# Reshaping a nanobody against a protein adenylyltransferase

The surface covered by this nanobody combined greasy helical side chains, a stretch of strand and neighboring loops, with charged residues among them. It belonged to a protein adenylyltransferase, possibly just one domain of that enzyme.

Target sequence: MTGKTTSVPTGKQTKDTAYFTKILRQHLPALSKQYGISYLGIFGSYVRGEQKEDSDLDVLVEFSETPALSKTPDLFEFIGLKQDLSDMLGIKVDLVMKNALKPGIGERIREEVVQV

Starting nanobody: EVQLVESGGGLVQPGGSLRLSCAASGFTFNNYIIAWFRQAPGKEREGVSGINTGSGTLYYADSVKGRFTISSDNAKNTVYLQMNSLRPEDTAVYYCARLDIDDEYSPFSIRGSYWGKGTLVTVSS

Modelled complex:
Amino acid sequence: MTGKTTSVPTGKQTKDTAYFTKILRQHLPALSKQYGISYLGIFGSYVRGEQKEDSDLDVLVEFSETPALSKTPDLFEFIGLKQDLSDMLGIKVDLVMKNALKPGIGERIREEVVQV
Amino acid sequence: EVQLVESGGGLVQPGGSLRLSCAASGFTFNNYIIAWFRQAPGKEREGVSGINTGSGTLYYADSVKGRFTISSDNAKNTVYLQMNSLRPEDTAVYYCARLDIDDEYSPFSIRGSYWGKGTLVTVSS
């Protein structure tokens, strides 16, 4: 471990990757039951310690038993999950399907993602 | 300025029909999803139907499949929701939304949304 976890605290309660991960783990059983989630992770600026006050939280998702080969999720379940996560975490969530990642950037995301 | 104006709501008896319109201005129909959501008193807002204005792909919630039909007239920048076989549980304020499809990471992601003020549909005898 590098010991370099000293990214700038954001406000009175530090909203960093650990903060968001803890909340997501607490709700994962309910989210999995409601939305059929088989994978949930955080990536992007928060994981790299590069987040700013207006940064979105990048969340990677995969749905169980729905066609994992589908690059198009059920629209309303996707929107519902995005909104539920944003409300739950108090931050705008950019929700991304794991099985639809573009080549190149997708490999980098898979290397940095922190699974919930 | 993106504007979405819903119309066509009203009071109708169970089994009746209504046609909702969503007139859009401030943008041209490109690769957007125009969708209907509804919210009944004391309930969370839920998706009803949507259409990708570029590809023509249609979306329906299970609760409305076979009863509701979405369509668009791209020349008029208008999306329609034909609601047939209405039930009391369809009572809600219906909202039209534009969902912005774009993505840095994947071909499908919703970056933002724009919402109309809604139109009230009441299904009651």

Positions are numbered sequentially along each chain, not by an antibody scheme. At the start, the binder's framework, CDR1 and CDR2 lay against target L75, F76 and I79, while CDR3 reached from there to D94, V96 and K102.

Every structure, and every gain, loss or tie described here, was a computational estimate rather than a measurement. Each variant was built on the baseline, the best design up to that point. Mutations always refer to the binder.

## D to A at position 103, S to K at 106, S to R at 109

In CDR3, D103 hydrogen-bonded through its backbone to target K102, S106 rested on A100, and S109 hydrogen-bonded to D94. After these mutations, the binder showed a predicted loss in affinity. It could not be placed reliably on the target, perhaps because long, charged side chains crowded the space the serines had occupied.

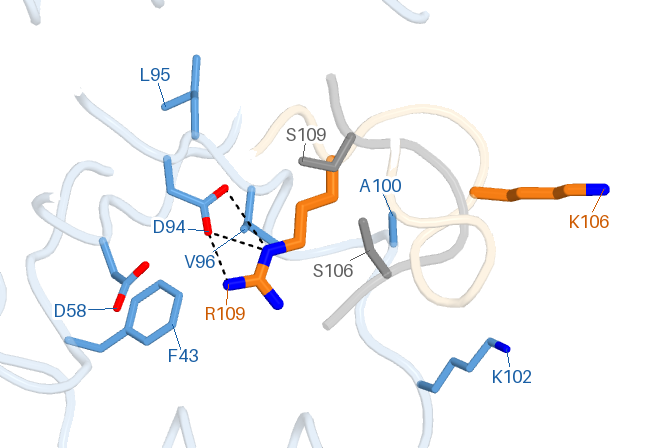
S to R at 109 and S to K at 106 near target D94, V96 and A100, with old side chains gray, new ones orange and target residues blue. Throughout, dashed lines are the polar contacts of just the one model drawn; some don't hold up in repeat predictions, and the text doesn't count them.

## F to S at position 29

F29, in CDR1, had no lasting contact with the target. Introducing serine raised predicted binding, and this variant became the baseline.

S29 made no lasting contact either, but CDR3 shifted. F108 left target F78 for K71 and T72, I110 gained K82, and the P107 contact with A100 and the S109 bond to D94 faded. The effect was presumably indirect, and the contacts did not explain it.

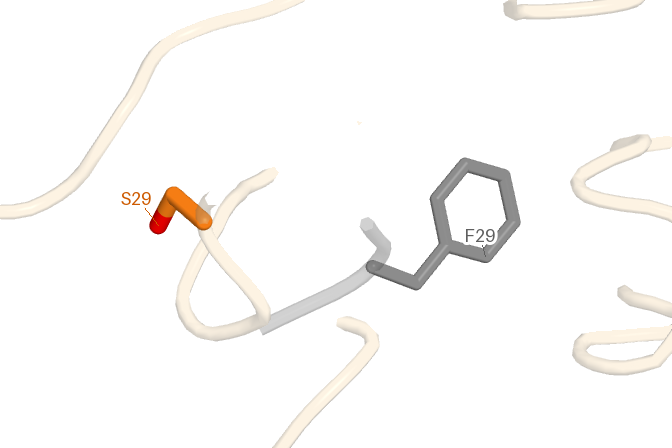
F to S at 29, with the old binder laid onto the new pose and no target residue close enough to draw.

## L to M at position 99, Y to W at 105, P to V at 107

Within CDR3, L99 touched target I79 and K82, and P107 grazed A100. Y105 nestled among F43, V96, I105 and I109, hydrogen-bonding to D58 and, backbone to backbone, to K102. These mutations did not appreciably change predicted binding, so the baseline stayed.

W105 kept the hydrophobic contacts but lost the D58 bond, and M99 lost K82. V107, having the amide hydrogen that proline lacks, formed a backbone bond with A100. Gains and losses may have canceled.

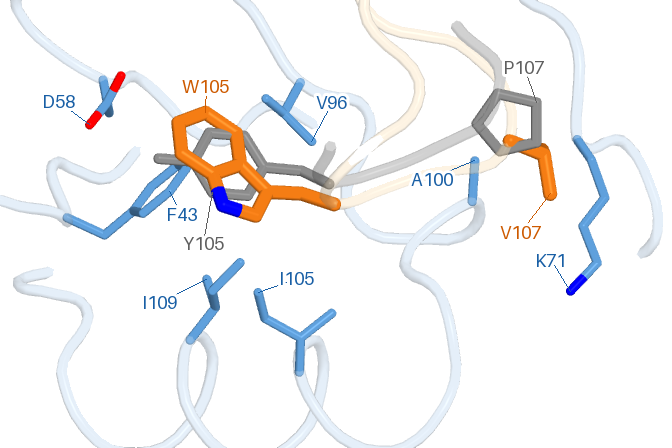
Y to W at 105 and P to V at 107 near target F43, D58, V96 and A100.

## L to H at position 99, S to K at 106, R to K at 111

L99 lay against target I79 and K82, S106 against A100, and R111, also in CDR3, formed a salt bridge with D94. With these mutations introduced, the computed verdict was impairment. No dependable binding arrangement emerged. Polar histidine may have suited I79 poorly, or lysine may have been too large at 106.

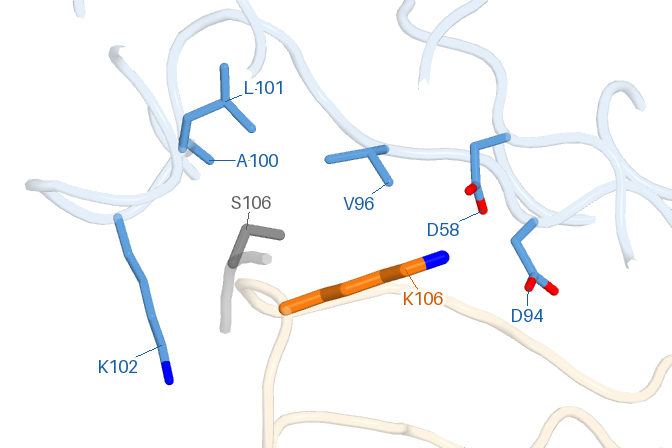
S to K at 106 near target A100, L101 and K102, with the variant laid onto the earlier design's pose.

## Y to I at position 59

Y59, in CDR2, covered target L75 and F76. Isoleucine was evaluated here, and the result was a looser predicted binder than the baseline.

I59 kept both partners and added T72, while F108 lost K71. A flat aromatic ring probably fitted this patch better than a branched side chain, however greasy.

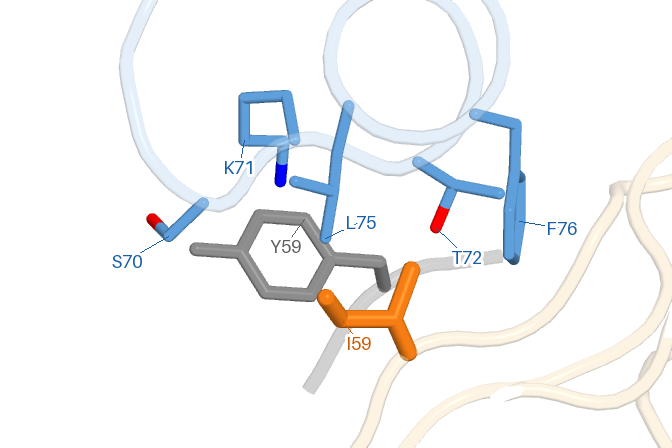
Y to I at 59 near target T72, L75 and F76.

## S to G at position 109, R to L at 111, G to P at 112

S109 skimmed target L95 and V96, R111 paired with D94, and G112 brushed K82, K92 and D94. This variant's affinity was, by prediction, far lower than the baseline's.

Its position on the target was uncertain. Proline restricts the backbone and leucine cannot pair with aspartate, so either might have unsettled this end of CDR3.

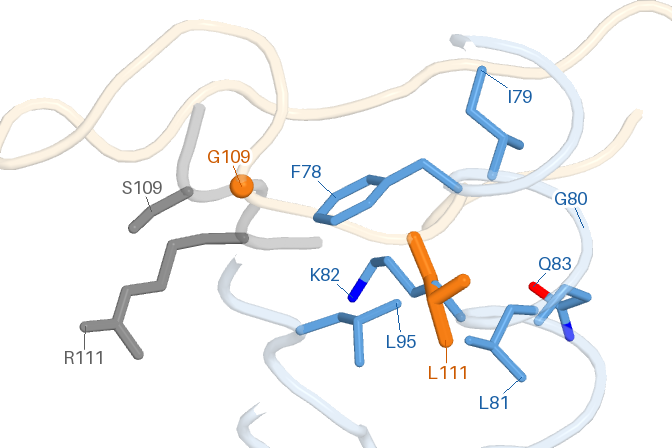
R to L at 111 and S to G at 109 near target K82, Q83 and L95, with the variant laid onto the earlier design's pose.

## R to K at position 111

R111 both leaned on target D94 and formed a salt bridge with it. After the mutation to lysine alone, the binder showed predicted parity with the baseline, which was retained.

K111 only brushed D56, K82 and D94, and F108 lost K71. The salt bridge therefore seemed dispensable, at least while a positive charge remained nearby.

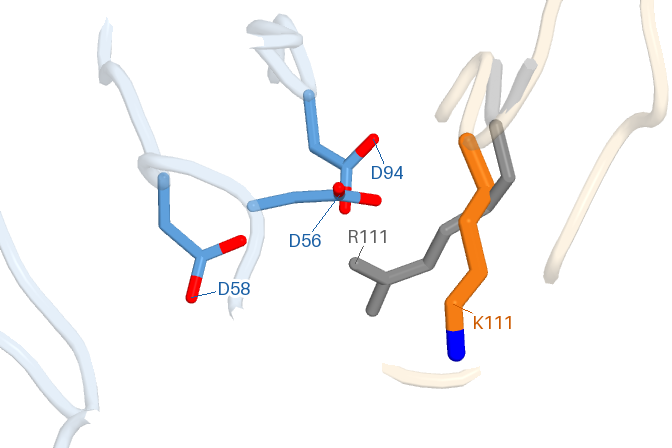
R to K at 111 near target D56, D58 and D94.

## L to F at position 99, D to S at 103

L99 contacted target I79 and K82, while D103 held K102 by a backbone bond and a salt bridge. Introducing this pair left predicted binding intact, and the baseline stood.

F99 kept only I79, and S103 only the backbone bond. S106 lost A100, and framework W115 lost I79 and Q83. The tie suggested that the charge at 103 was not essential.

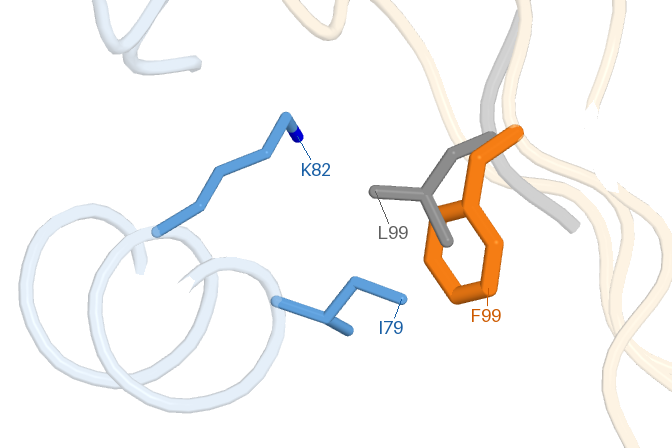
L to F at 99 near target I79 and K82.

## I to V at position 33, Y to L at 59, R to K at 111

I33, in CDR1, touched target L75, Y59 covered L75 and F76, and R111 paired with D94. Together, these mutations hurt predicted binding.

The model gave no trustworthy placement. Because lysine at 111 had been neutral alone and isoleucine at 59 harmful, losing the tyrosine ring was a plausible cause.

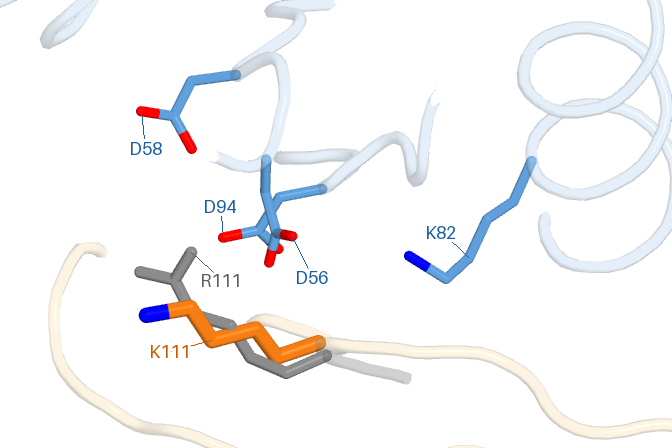
R to K at 111 near target D56, K82 and D94.

## I to L at position 110

I110, in CDR3, sat against target F78 and K82. With leucine introduced, the computed verdict was improvement, making this the new baseline.

L110 kept the same partners, while F108 lost K71. Leucine branches farther from the backbone, which may have eased its fit between the ring of F78 and the hydrocarbon stem of K82.

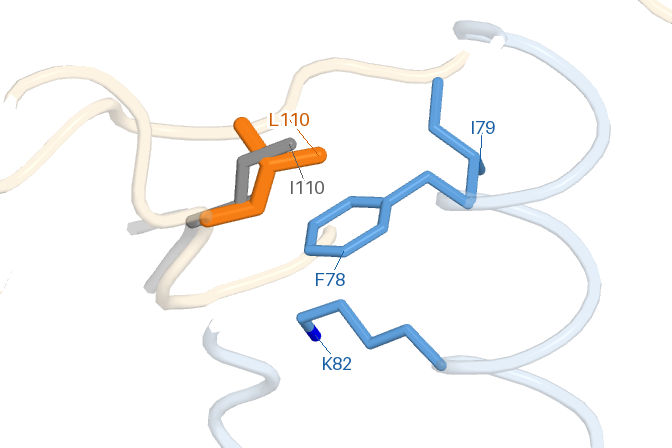
I to L at 110 near target F78, I79 and K82.

## Y to N at position 105, F to L at 108, R to Y at 111

Y105 filled the hollow lined by target F43, V96, I105 and I109, F108 touched P73, and R111 paired with D94. The resulting variant was a far looser predicted binder than the baseline.

N105 retained only its backbone bond with K102. L108 reached F78 and M97, and Y111 touched D94 without a salt bridge. Emptying the hydrophobic hollow was probably costly, although it was not tested alone.

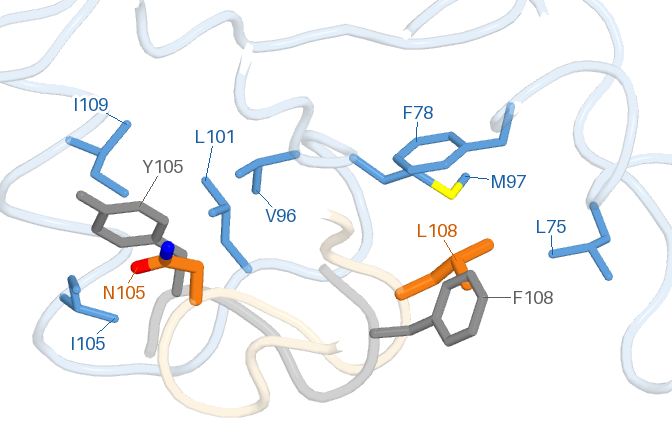
Y to N at 105 and F to L at 108 near target F78, V96, M97 and I105.

## T to L at position 53, D to S at 103, L to I at 110

T53, in CDR2, had no regular target partner, D103 bonded through its backbone to K102, and L110 met F78 and K82. This variant's affinity appeared, in the prediction, far lower.

No convincing complex emerged. Restoring isoleucine undid an earlier gain, and leucine at 53 may have disturbed CDR2, but their shares could not be separated.

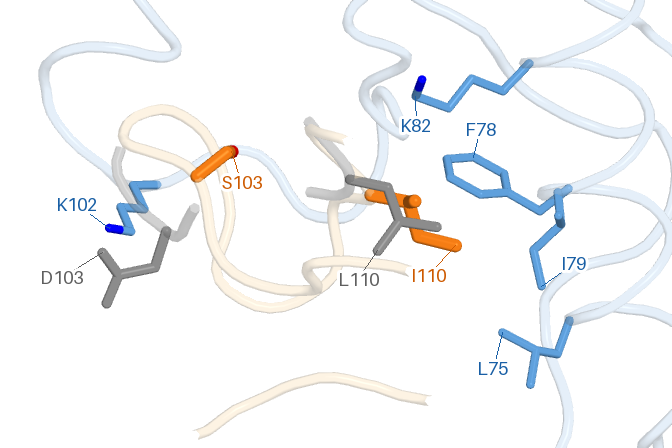
L to I at 110 and D to S at 103 near target F78, K82 and K102.

## L to F at position 99, F to W at 108, S to A at 109

L99 touched target I79 and K82, F108 touched P73, and S109 skimmed L95 and V96. After these mutations, the binder showed a predicted gain in affinity and became the baseline.

W108 spread across L75, F78 and M97 and formed a backbone bond with M97. A109 settled on V96, and F99 kept leucine's partners. Elsewhere, S106 gained a bond to the A100 backbone, while framework R45 and W115 lost polar links to target D84 and Q83. Fuller hydrophobic coverage likely outweighed those losses, though no single mutation could be credited.

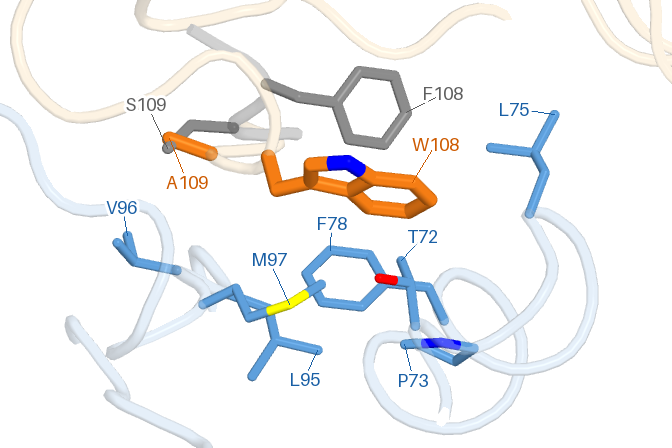
F to W at 108 and S to A at 109 near target L75, F78, V96 and M97.

## Y to L at position 59, E to W at 104

Y59 covered target L75 and F76, while E104, in CDR3, grazed K102 and I105. Introducing this pair sharply lowered predicted binding.

L59 touched D74, L75 and F76, and W104 rested on I105, so added contacts did not mean a better fit. The result again suggested a preference for the ring at 59, although tryptophan may have contributed.

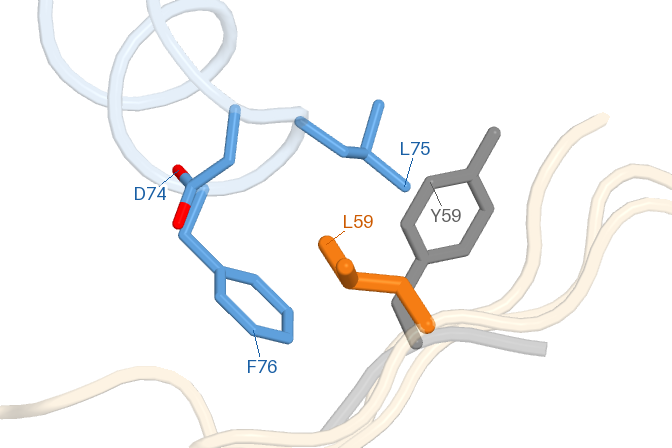
Y to L at 59 near target D74, L75 and F76.

## G to I at position 54, D to S at 103, S to G at 106

G54, in CDR2, made no lasting target contact. D103 held K102 by a backbone bond and a salt bridge, and S106 touched and hydrogen-bonded to A100. These mutations helped predicted binding and were carried forward.

I54 stayed clear of the target, S103 kept the backbone bond, and G106 only brushed A100 and K102. The contacts did not account for the gain, though glycine may have let the loop turn more comfortably.

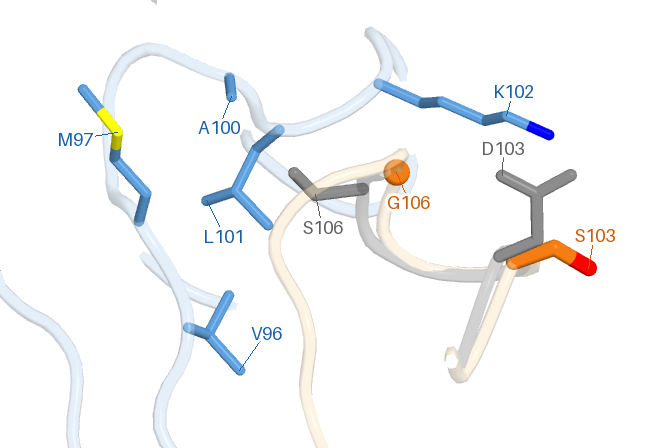
S to G at 106 and D to S at 103 near target A100, L101 and K102.

## I to V at position 33, S to T at 103

I33 touched target L75, and S103 bonded through its backbone to K102. With both mutations introduced, the computed verdict was improvement, and the baseline advanced.

V33 lightly met L75 and I79, while T103 kept the backbone bond. Subtle changes in loop shape were possible, but the contacts offered no clear reason.

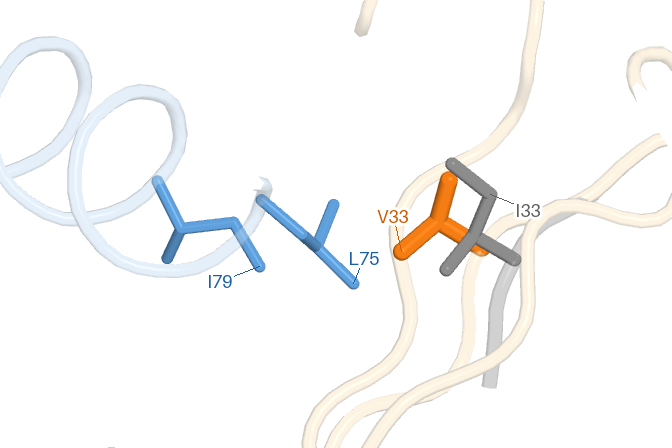
I to V at 33 near target L75 and I79.

## T to V at position 103, G to R at 106, R to S at 111

T103 bonded to target K102, G106 brushed A100 and K102, and R111 leaned on D94. This combination yielded a far looser predicted binder than the baseline.

It could not be placed with confidence. As with lysine earlier, a long positive side chain at 106 may have clashed near K102, although the other mutations also removed polar groups.

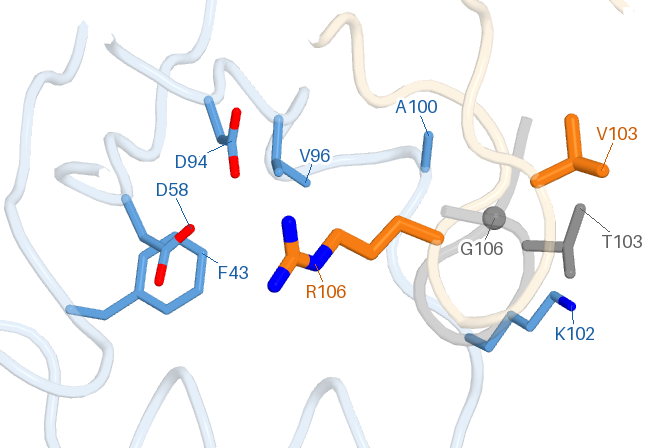
G to R at 106 and T to V at 103 near target V96, A100 and K102.

## The resulting design

The best design was the variant that introduced V33 and T103. It also carried S29, I54, F99, G106, W108, A109 and L110. Its predicted binding was far better than the start's, and its interface was modelled with confidence.

Final nanobody: EVQLVESGGGLVQPGGSLRLSCAASGFTSNNYVIAWFRQAPGKEREGVSGINTISGTLYYADSVKGRFTISSDNAKNTVYLQMNSLRPEDTAVYYCARFDIDTEYGPWALRGSYWGKGTLVTVSS

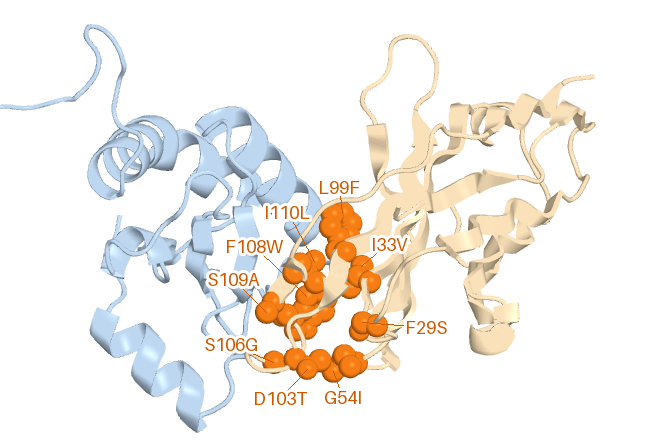
The whole final complex, with the target pale blue, the binder pale orange and side chains that differ from the start as orange spheres.

## What the target wanted

The predictions favored large hydrophobic side chains over the target's helices: binder F37 against F76 and I79, Y59 against L75, F99 against I79 and K82, W108 against L75 and F78, and L110 against F78 and K82. They also favored an aromatic at 105, beside target F43, L101, I105 and I109.

Backbone hydrogen bonds secured CDR3, linking binder 103 and 105 to target K102, 108 to M97, 110 to L95 and 112 to K82. At the edge, binder R111 met D94, and S113 and W115 met Q83. Small residues suited 106 and 109, and a small polar one suited 103, while individual salt bridges seemed to matter less.

The clearest thing to avoid was replacing the ring at 59 with an aliphatic side chain. The predictions also disfavored variants with long positive residues at 106 or 109, a small polar residue at 105, an uncharged residue at 111 or proline at 112, though each of these was tried only alongside other mutations.